User: The target is a YdhG-like domain-containing protein from Dysgonomonas.

Target sequence: MELRPIDSYFLQHNDHINVCLQFLRQHILNLDENISESWKYEMPFFVYKKQMCCYLWVHKKLNQPYIGIVEGALVNNPALIQEGRARMKILLINPYEDLPMETINDILQQMLAIYKK

Starting nanobody, numbered sequentially along the chain: QVQLQESGGGLVQAGGSLRLSCTYSGQSIRNSFSGWFRQAPGKERETVATIDASGSDIQYADAVKGRFTISRDNAKDTVYLEMNSLKPEDTAVYYCASLSEHNKKTYRINWGQGTQVTVSS

Predicted structure:
């Protein structure tokens, strides 16, 4: 039986990164009944009513999972960084430390509000 | 403080079955993201199966799909891994993990101590 590419992505990393990414996958899907996941640009994107809002990836230099915010310019949180991106911003997450859920939820709720207008 | 205790490991012949249990203490599992992981000799620890807090979103590694079943029992604060049709390559130390609220601002990944599963040919 063959796994979908998005399923394989969430199984291929080391244990700490996998736990973090799989938790974040479920956390984002549970934000709203209108959020679904999609395999776009060889990455796991999350979509609100067919509009891509965020994605999950791993920063290769830092070896840290991150949440990428498609409309990053519209979300205000000091933990978001841009790193030369045109409009997208990322939240880096250290999988070896406690996950900063207050920060994560603040960013995700601001993000979701953009699309629920 | 959340503590995780695995049990149910052991020696079993190929084709056999085992049921692993992971019992939580210090916090209910009702709001925890949980999973089973394994580490074979000389390898990194890999994902075997995960289950979300509701019990409705379950993911399996390709190598165990169709043979292993993860489940949760909130009344017993326990996560299970039913392992059927066991193969020698399933030999590993099996760890449970949970990701749950540590305080109002953070979640923490907690790991069990591991239980050995050995599958003889």
């Amino acid at each position: 039986m063959e796994l979908r590419p998005i399923d394989s992505y969430f199984l291929q990393h080391n244990d700490h990164i996998n736990v973090c990414l799989q938790f974040l996958r479920q956390h984002i899907l549970n934000l709203d009944e209108n959020i679904s996941e999609s395999w776009k640009y060889e990455m796991p994107f999350f979509v609100y009513k067919k509009q891509m809002c965020c994605y999950l990836w791993v920063h290769k230099k830092l070896n840290q999972p991150y949440i990428g915010i498609v409309e990053g310019a519209l979300v205000n949180n000091p933990a978001l960084i841009q790193e030369g991106r045109a409009r997208m911003k990322i939240l880096l997450i250290n999988p070896y430390e406690d996950l900063p859920m207050e920060t994560i939820n603040d960013i995700l709720q601001q993000m979701l509000a953009i699309y629920k207008k | 403080q959340v503590q995780l205790q695995e049990s149910g490991g052991g020696l079993v012949q190929a084709g056999g079955s085992l049921r692993l249990s992971c019992t939580y203490s210090g916090q209910s599992i009702r709001n925890s993201f949980s999973g089973w992981f394994r580490q074979a000799p000389g390898k990194e620890r890999e994902t075997v199966a995960t289950i979300d807090a509701s019990g409705s979103d379950i993911q399996y590694a390709d190598a165990v799909k169709g043979r292993f079943t993860i489940s949760r029992d909130n009344a017993k604060d326990t996560v299970y891994l039913e392992m059927n049709s066991l193969k020698p390559e399933d030999t590993a130390v099996y760890y449970c993990a949970s990701l749950s609220e540590h305080n109002k601002k953070t979640y923490r990944i907690n790991w069990g101590q591991g239980t050995q599963v050995t599958v003889s040919s």

Expert: All structures and binding effects here are inferred by computation, not measured.

User: What does L99->P in the binder's CDR3 do?

Expert: It is predicted to be severely damaging. The binder's L99 rests against target F23 and the target's own L99, whereas the proline design has no reliable modelled placement. Proline may distort the backbone or cover this hydrophobic patch poorly. The starting design stays.

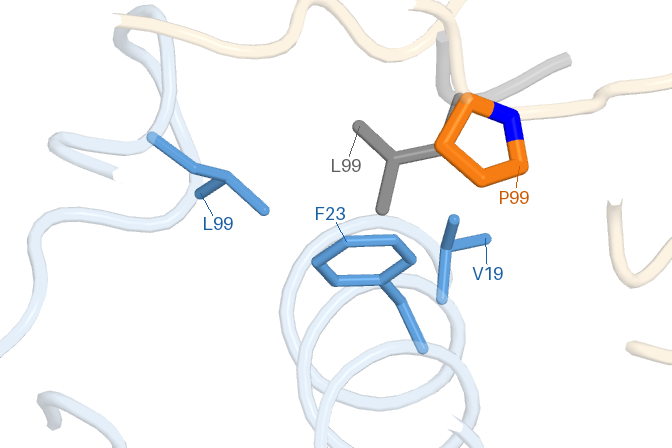
Binder L99->P beside target V19, F23 and L99, with the old side chain gray, the new one orange and target residues blue. Each close-up shows one of several predicted models, with close polar atoms joined by dashes; the text counts only contacts that most of the models share.

User: What about L99->R?

Expert: This too is predicted to be severely damaging, so leucine remains. No bound arrangement emerges with confidence, leaving no new contacts to inspect. A long, charged side chain probably suits the nonpolar surface of target F23 and L99 badly.

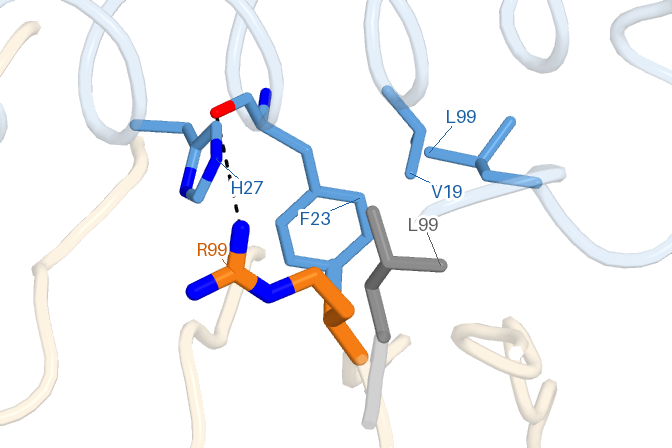
Binder L99->R with target V19, F23, H27 and L99.

User: How does T50->H in CDR2 fare?

Expert: The swap is predicted to be tolerated, with no real change. Threonine only grazes target Q22, while the larger histidine lies against it. Meanwhile, binder D57 loses its hydrogen bond to target Q26, which may offset the added contact. The swap is not kept.

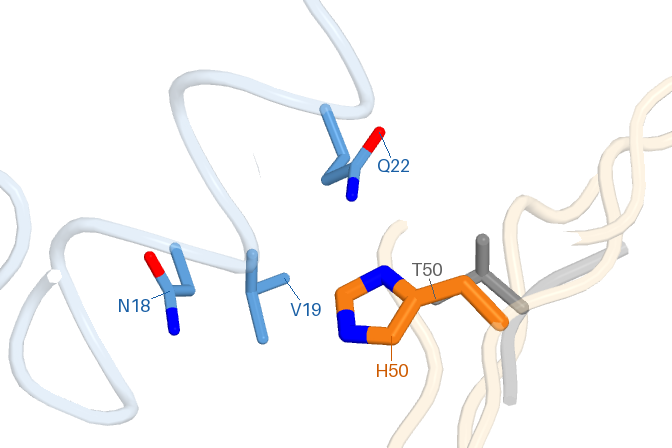
Binder T50->H with target N18, V19 and Q22.

User: And Y107->W in CDR3?

Expert: Tryptophan is predicted to be tolerated but brings no gain, so tyrosine stays. Both rings sit against target F23 and M101, and both residues make a backbone-to-backbone hydrogen bond with target L99. The larger ring finds no new partner, and binder K105 loses its salt bridge to target E102.

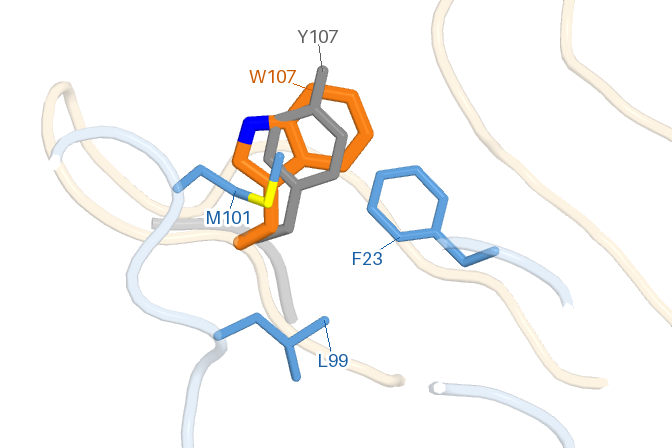
Binder Y107->W with target F23, L99 and M101.

User: What happens with D57->S in CDR2?

Expert: It is predicted to be advantageous, giving the best design so far. Serine touches and hydrogen-bonds to target Q26 just as aspartate does, so this neutral amide apparently needs no charged partner. Framework residue T47 of the binder also gains a hydrogen bond to target Q22, perhaps reflecting a better seating.

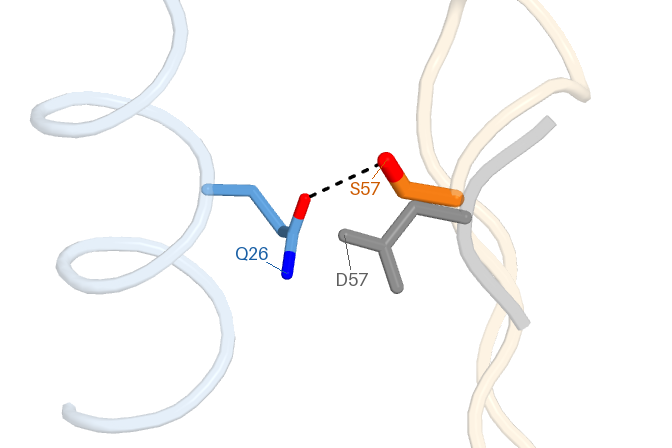
Binder D57->S with target Q26.

User: Building on that, what about T106->H + Y107->H in CDR3?

Expert: The pair is predicted to be damaging and is dropped. Binder position 106 extends its contact from target D98 to L99 and P100. Binder H107 retains tyrosine's contacts with target F23 and M101 and its backbone bond to target L99. These contacts do not explain the decline, and neither swap can be blamed separately.

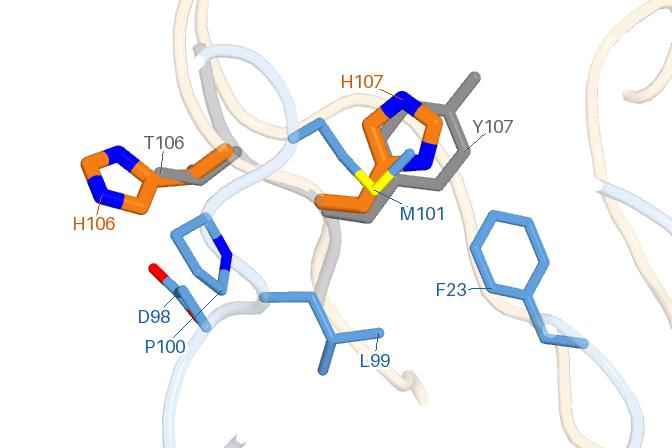
Binder T106->H + Y107->H with target F23, D98, L99, P100 and M101.

User: How does T50->H + L99->V do?

Expert: This design is predicted to be highly advantageous, and both swaps join S57 in the best design so far. Binder H50 settles against target Q22, which threonine hardly reaches. Binder L99 touches target V19, F23 and L99 in the preceding design, while valine touches only F23. Binder S57 also loses its close fit against target Q26.

Histidine alone makes little difference in the starting design, which points to valine or to the combination. The compact branched side chain may let the surrounding interface fit better.

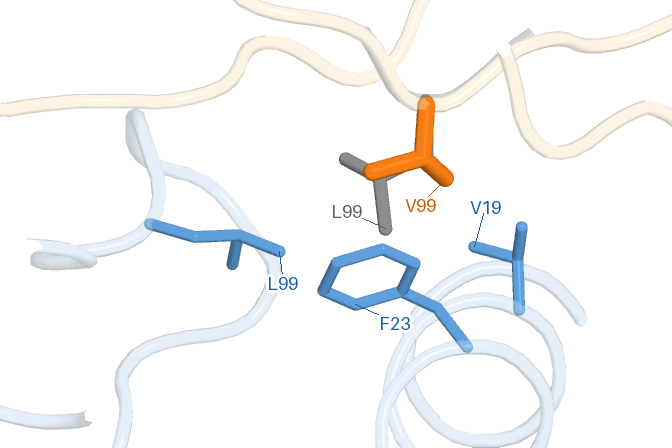
Binder L99->V with target V19, F23 and L99.

User: What does V99->G do?

Expert: Glycine is predicted to be severely damaging, so valine stays. With no side chain, the position loses target F23 and holds no lasting contact. Binder F33, H50 and Q59 gain contacts with target V19, L11 and D7, respectively, but binder F33 and S57 let go of target Q26, and binder T47 loses its bond to target Q22. An unfilled space or a looser backbone could be responsible.

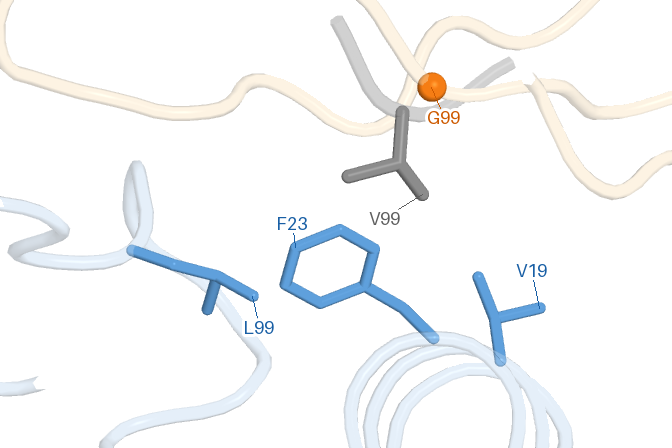
Binder V99->G with target V19, F23 and L99.

User: And Q59->E + Y107->H + I109->T?

Expert: Together they are predicted to be strongly damaging, and none is kept. In CDR2, Q59 only skims target D7 and R25, while glutamate puts a negative charge near D7, where repulsion is plausible. Binder H107 keeps tyrosine's contacts and adds packing against target L99, and T109 touches target V19 as isoleucine does. The bond from binder T47 to target Q22 disappears. This design alone cannot apportion the loss.

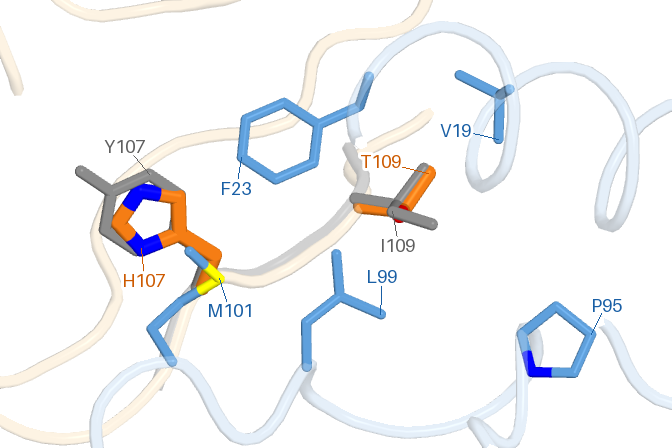
Binder Y107->H + I109->T with target V19, F23, P95, L99 and M101.

User: What about I109->T by itself?

Expert: Alone, it is predicted to be tolerated, with essentially no change, and I109 is retained. Threonine branches like isoleucine and still meets target V19. That shifts suspicion for the previous loss toward E59, H107 or their combined effect with T109.

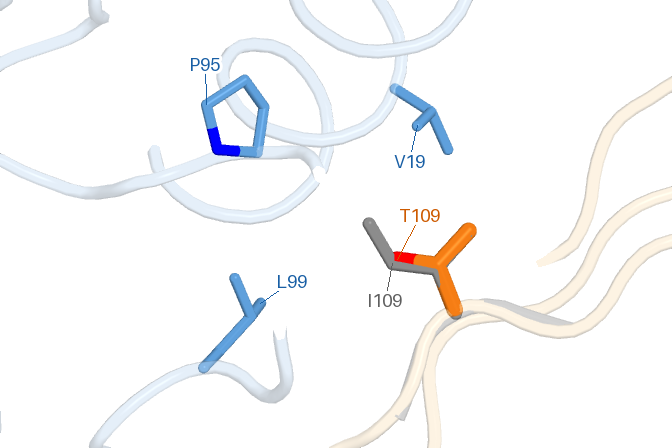
Binder I109->T with target V19, P95 and L99.

User: How does D52->N + N103->T + K104->P fare?

Expert: The trio is predicted to be advantageous and becomes part of the best design so far. In CDR2, D52 only brushes target N30, whereas the neutral asparagine rests on target Q26. In CDR3, N103 has no stable contact and threonine lightly touches target D98. Neither lysine nor proline at 104 steadily engages the target, although proline might stiffen the loop. The credit belongs to the group.

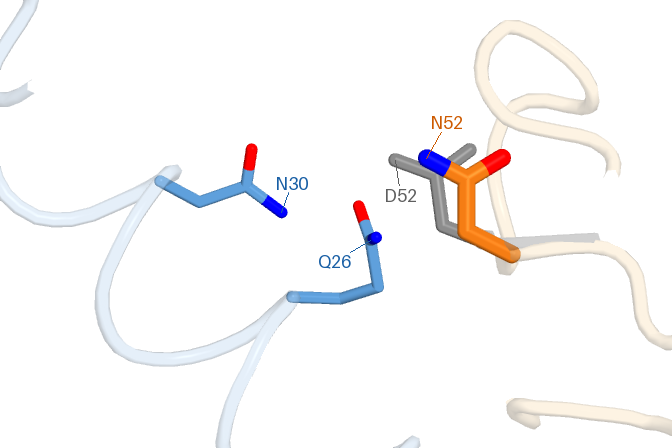
Binder D52->N with target Q26 and N30.

User: What does S57->N do?

Expert: It is predicted to be tolerated, leaving things about level, so serine stays. Asparagine preserves the hydrogen bond to target Q26 and adds packing against it. Either small, neutral polar side chain seems adequate.

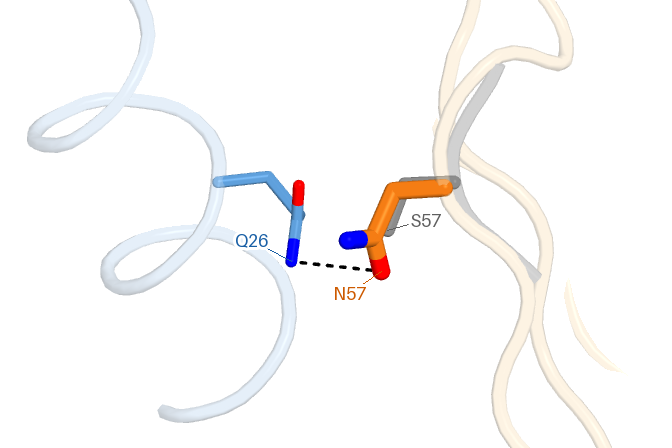
Binder S57->N with target Q26.

User: What about H50->K + S57->L + R108->Y?

Expert: This combination is predicted to be severely damaging and is discarded. Beforehand, binder H50 lies against target Q22, S57 hydrogen-bonds to target Q26, and R108 forms a salt bridge with target D98. Afterward, the binder cannot be placed reliably. Leucine's side chain cannot hydrogen-bond, tyrosine lacks the positive charge and lysine introduces one elsewhere, but which matters is unresolved.

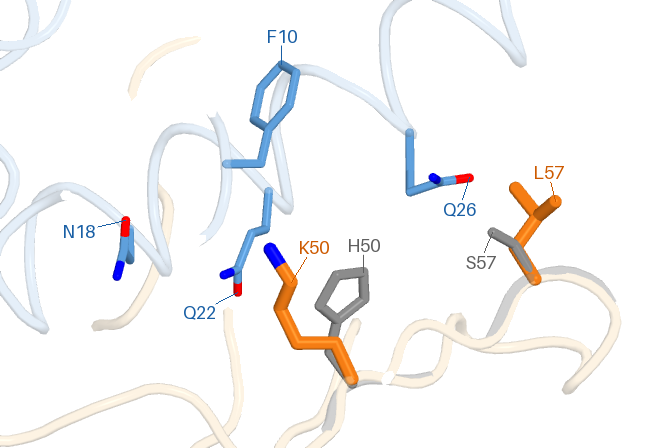
Binder H50->K + S57->L, laid onto the earlier design's pose, with target F10, N18, Q22 and Q26.

User: And T106->K?

Expert: Lysine here is predicted to be strongly damaging, so threonine remains. Binder T106 both touches and hydrogen-bonds to target D98, and lysine keeps only the touch. A positive charge near aspartate looks attractive, yet no salt bridge appears. A short, well-placed hydroxyl seems to matter more than opposite charge.

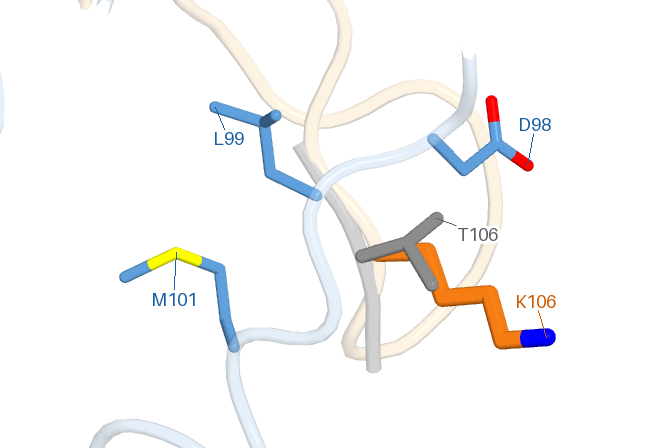
Binder T106->K with target D98, L99 and M101.

User: How does T106->L + I109->V do?

Expert: The pair is predicted to be strongly damaging and is not carried forward. Leucine touches target D98 without threonine's hydrogen bond, and binder H102 loses both its bond and its packing there. Valine keeps target V19 but gives up C20 and P95, which isoleucine reaches in the best design so far. The hydrogen bond to target Q22 passes from binder T47 to H50. The loss at D98 echoes the lysine design, though either swap could contribute.

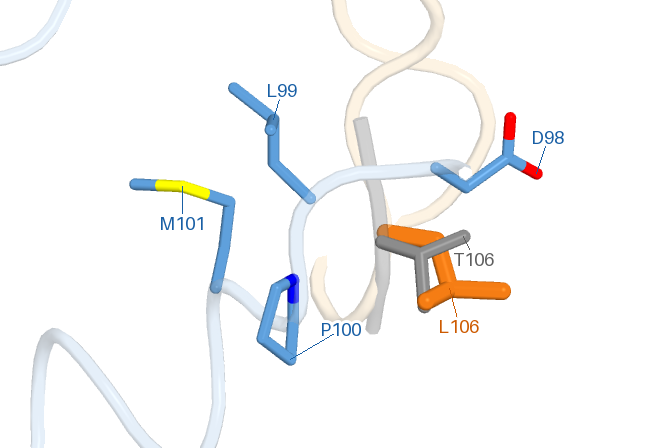
Binder T106->L with target D98, L99, P100 and M101.

User: What happens with V99->L + Y107->M?

Expert: These swaps are predicted to be damaging, so neither is kept. Leucine adds target L99 to valine's contact with F23. Methionine holds target F23, M101 and the backbone bond, but loses tyrosine's packing against target L99. Elsewhere, the binder gains contacts at target H16 and N18 and loses some at C20, Q22 and Q26. The added bulk at 99 or the missing ring at 107 may shift the fit.

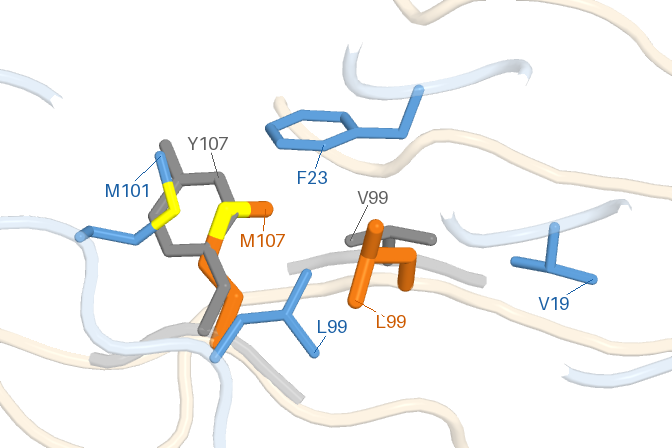
Binder V99->L + Y107->M with target V19, F23, L99 and M101.

User: What about F33->I + H50->T?

Expert: This design is predicted to be severely damaging and is set aside. In CDR1, F33 spans target Q22, F23 and Q26, while isoleucine misses Q26. Binder T50 replaces histidine's packing on target Q22 with a hydrogen bond, as binder T47 loses its own. Binder N52 gains a bond to target Q26, and Q59 gains contact with target L11. Broad rings may cover this helix better, though the two effects are not separated.

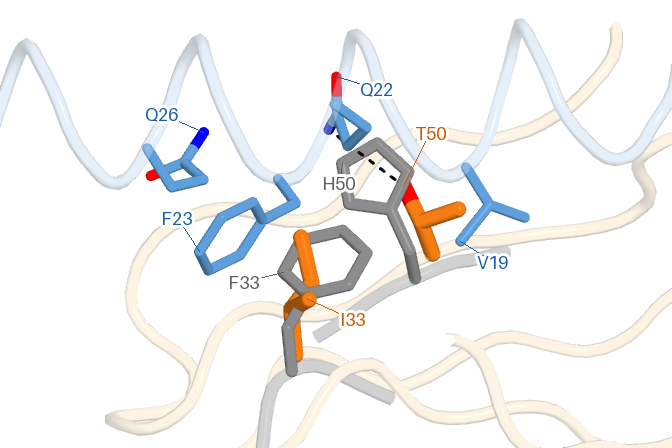
Binder F33->I + H50->T with target V19, Q22, F23 and Q26.

User: And V99->F?

Expert: Phenylalanine is predicted to be strongly damaging, so valine stays. The ring reaches target V19 and L99 as well as F23, and binder R108 adds packing against target D98. However, binder Y107 loses its packing against target L99, I109 loses target C20, and T47 loses its bond to target Q22. The ring probably crowds its neighbors out of position.

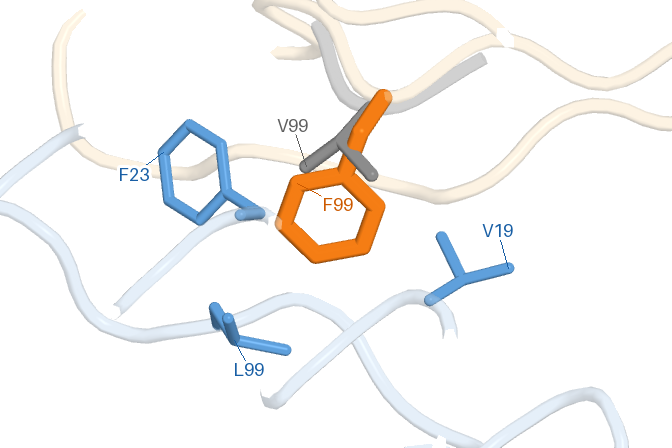
Binder V99->F with target V19, F23 and L99.

User: Which design is best overall?

Expert: It carries T50->H + D52->N + D57->S + L99->V + N103->T + K104->P, a set predicted to be highly advantageous relative to the start.

Final sequence: QVQLQESGGGLVQAGGSLRLSCTYSGQSIRNSFSGWFRQAPGKERETVAHINASGSSIQYADAVKGRFTISRDNAKDTVYLEMNSLKPEDTAVYYCASVSEHTPKTYRINWGQGTQVTVSS

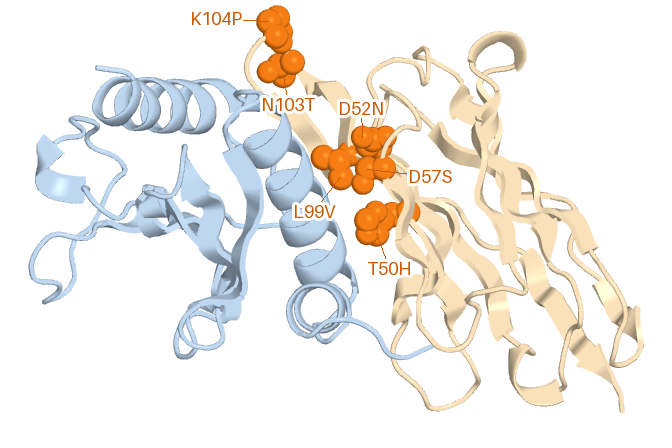
The whole final complex, with the target pale blue, the binder pale orange and side chains that differ from the start as orange spheres.

User: What does this target want from a binder?

Expert: The predictions favor closely fitted nonpolar side chains over target V19, F23, L99 and M101. On the binder, that means compact valine at 99, tyrosine or tryptophan at 107, and isoleucine at 109, where threonine is tolerated. Along target Q22 and Q26, they favor the rings of binder F33 and H50 together, with neutral polar residues at 57 and possibly 52.

Target D98 is held by hydrogen bonds from binder T106 and H102 and a salt bridge from R108, while the backbones of binder K105 and Y107 pair with the target's. The binder's framework residues F37, R45, T47 and W111 cover target L11 through V19, although no swap tests them.

The predictions disfavor proline, arginine, glycine and phenylalanine at binder position 99, and giving up the hydroxyl at 106. Less certainly, because they come with other swaps, they disfavor histidine at 107 and an acid at 59 near target D7. Fit appears to count for more here than added contact.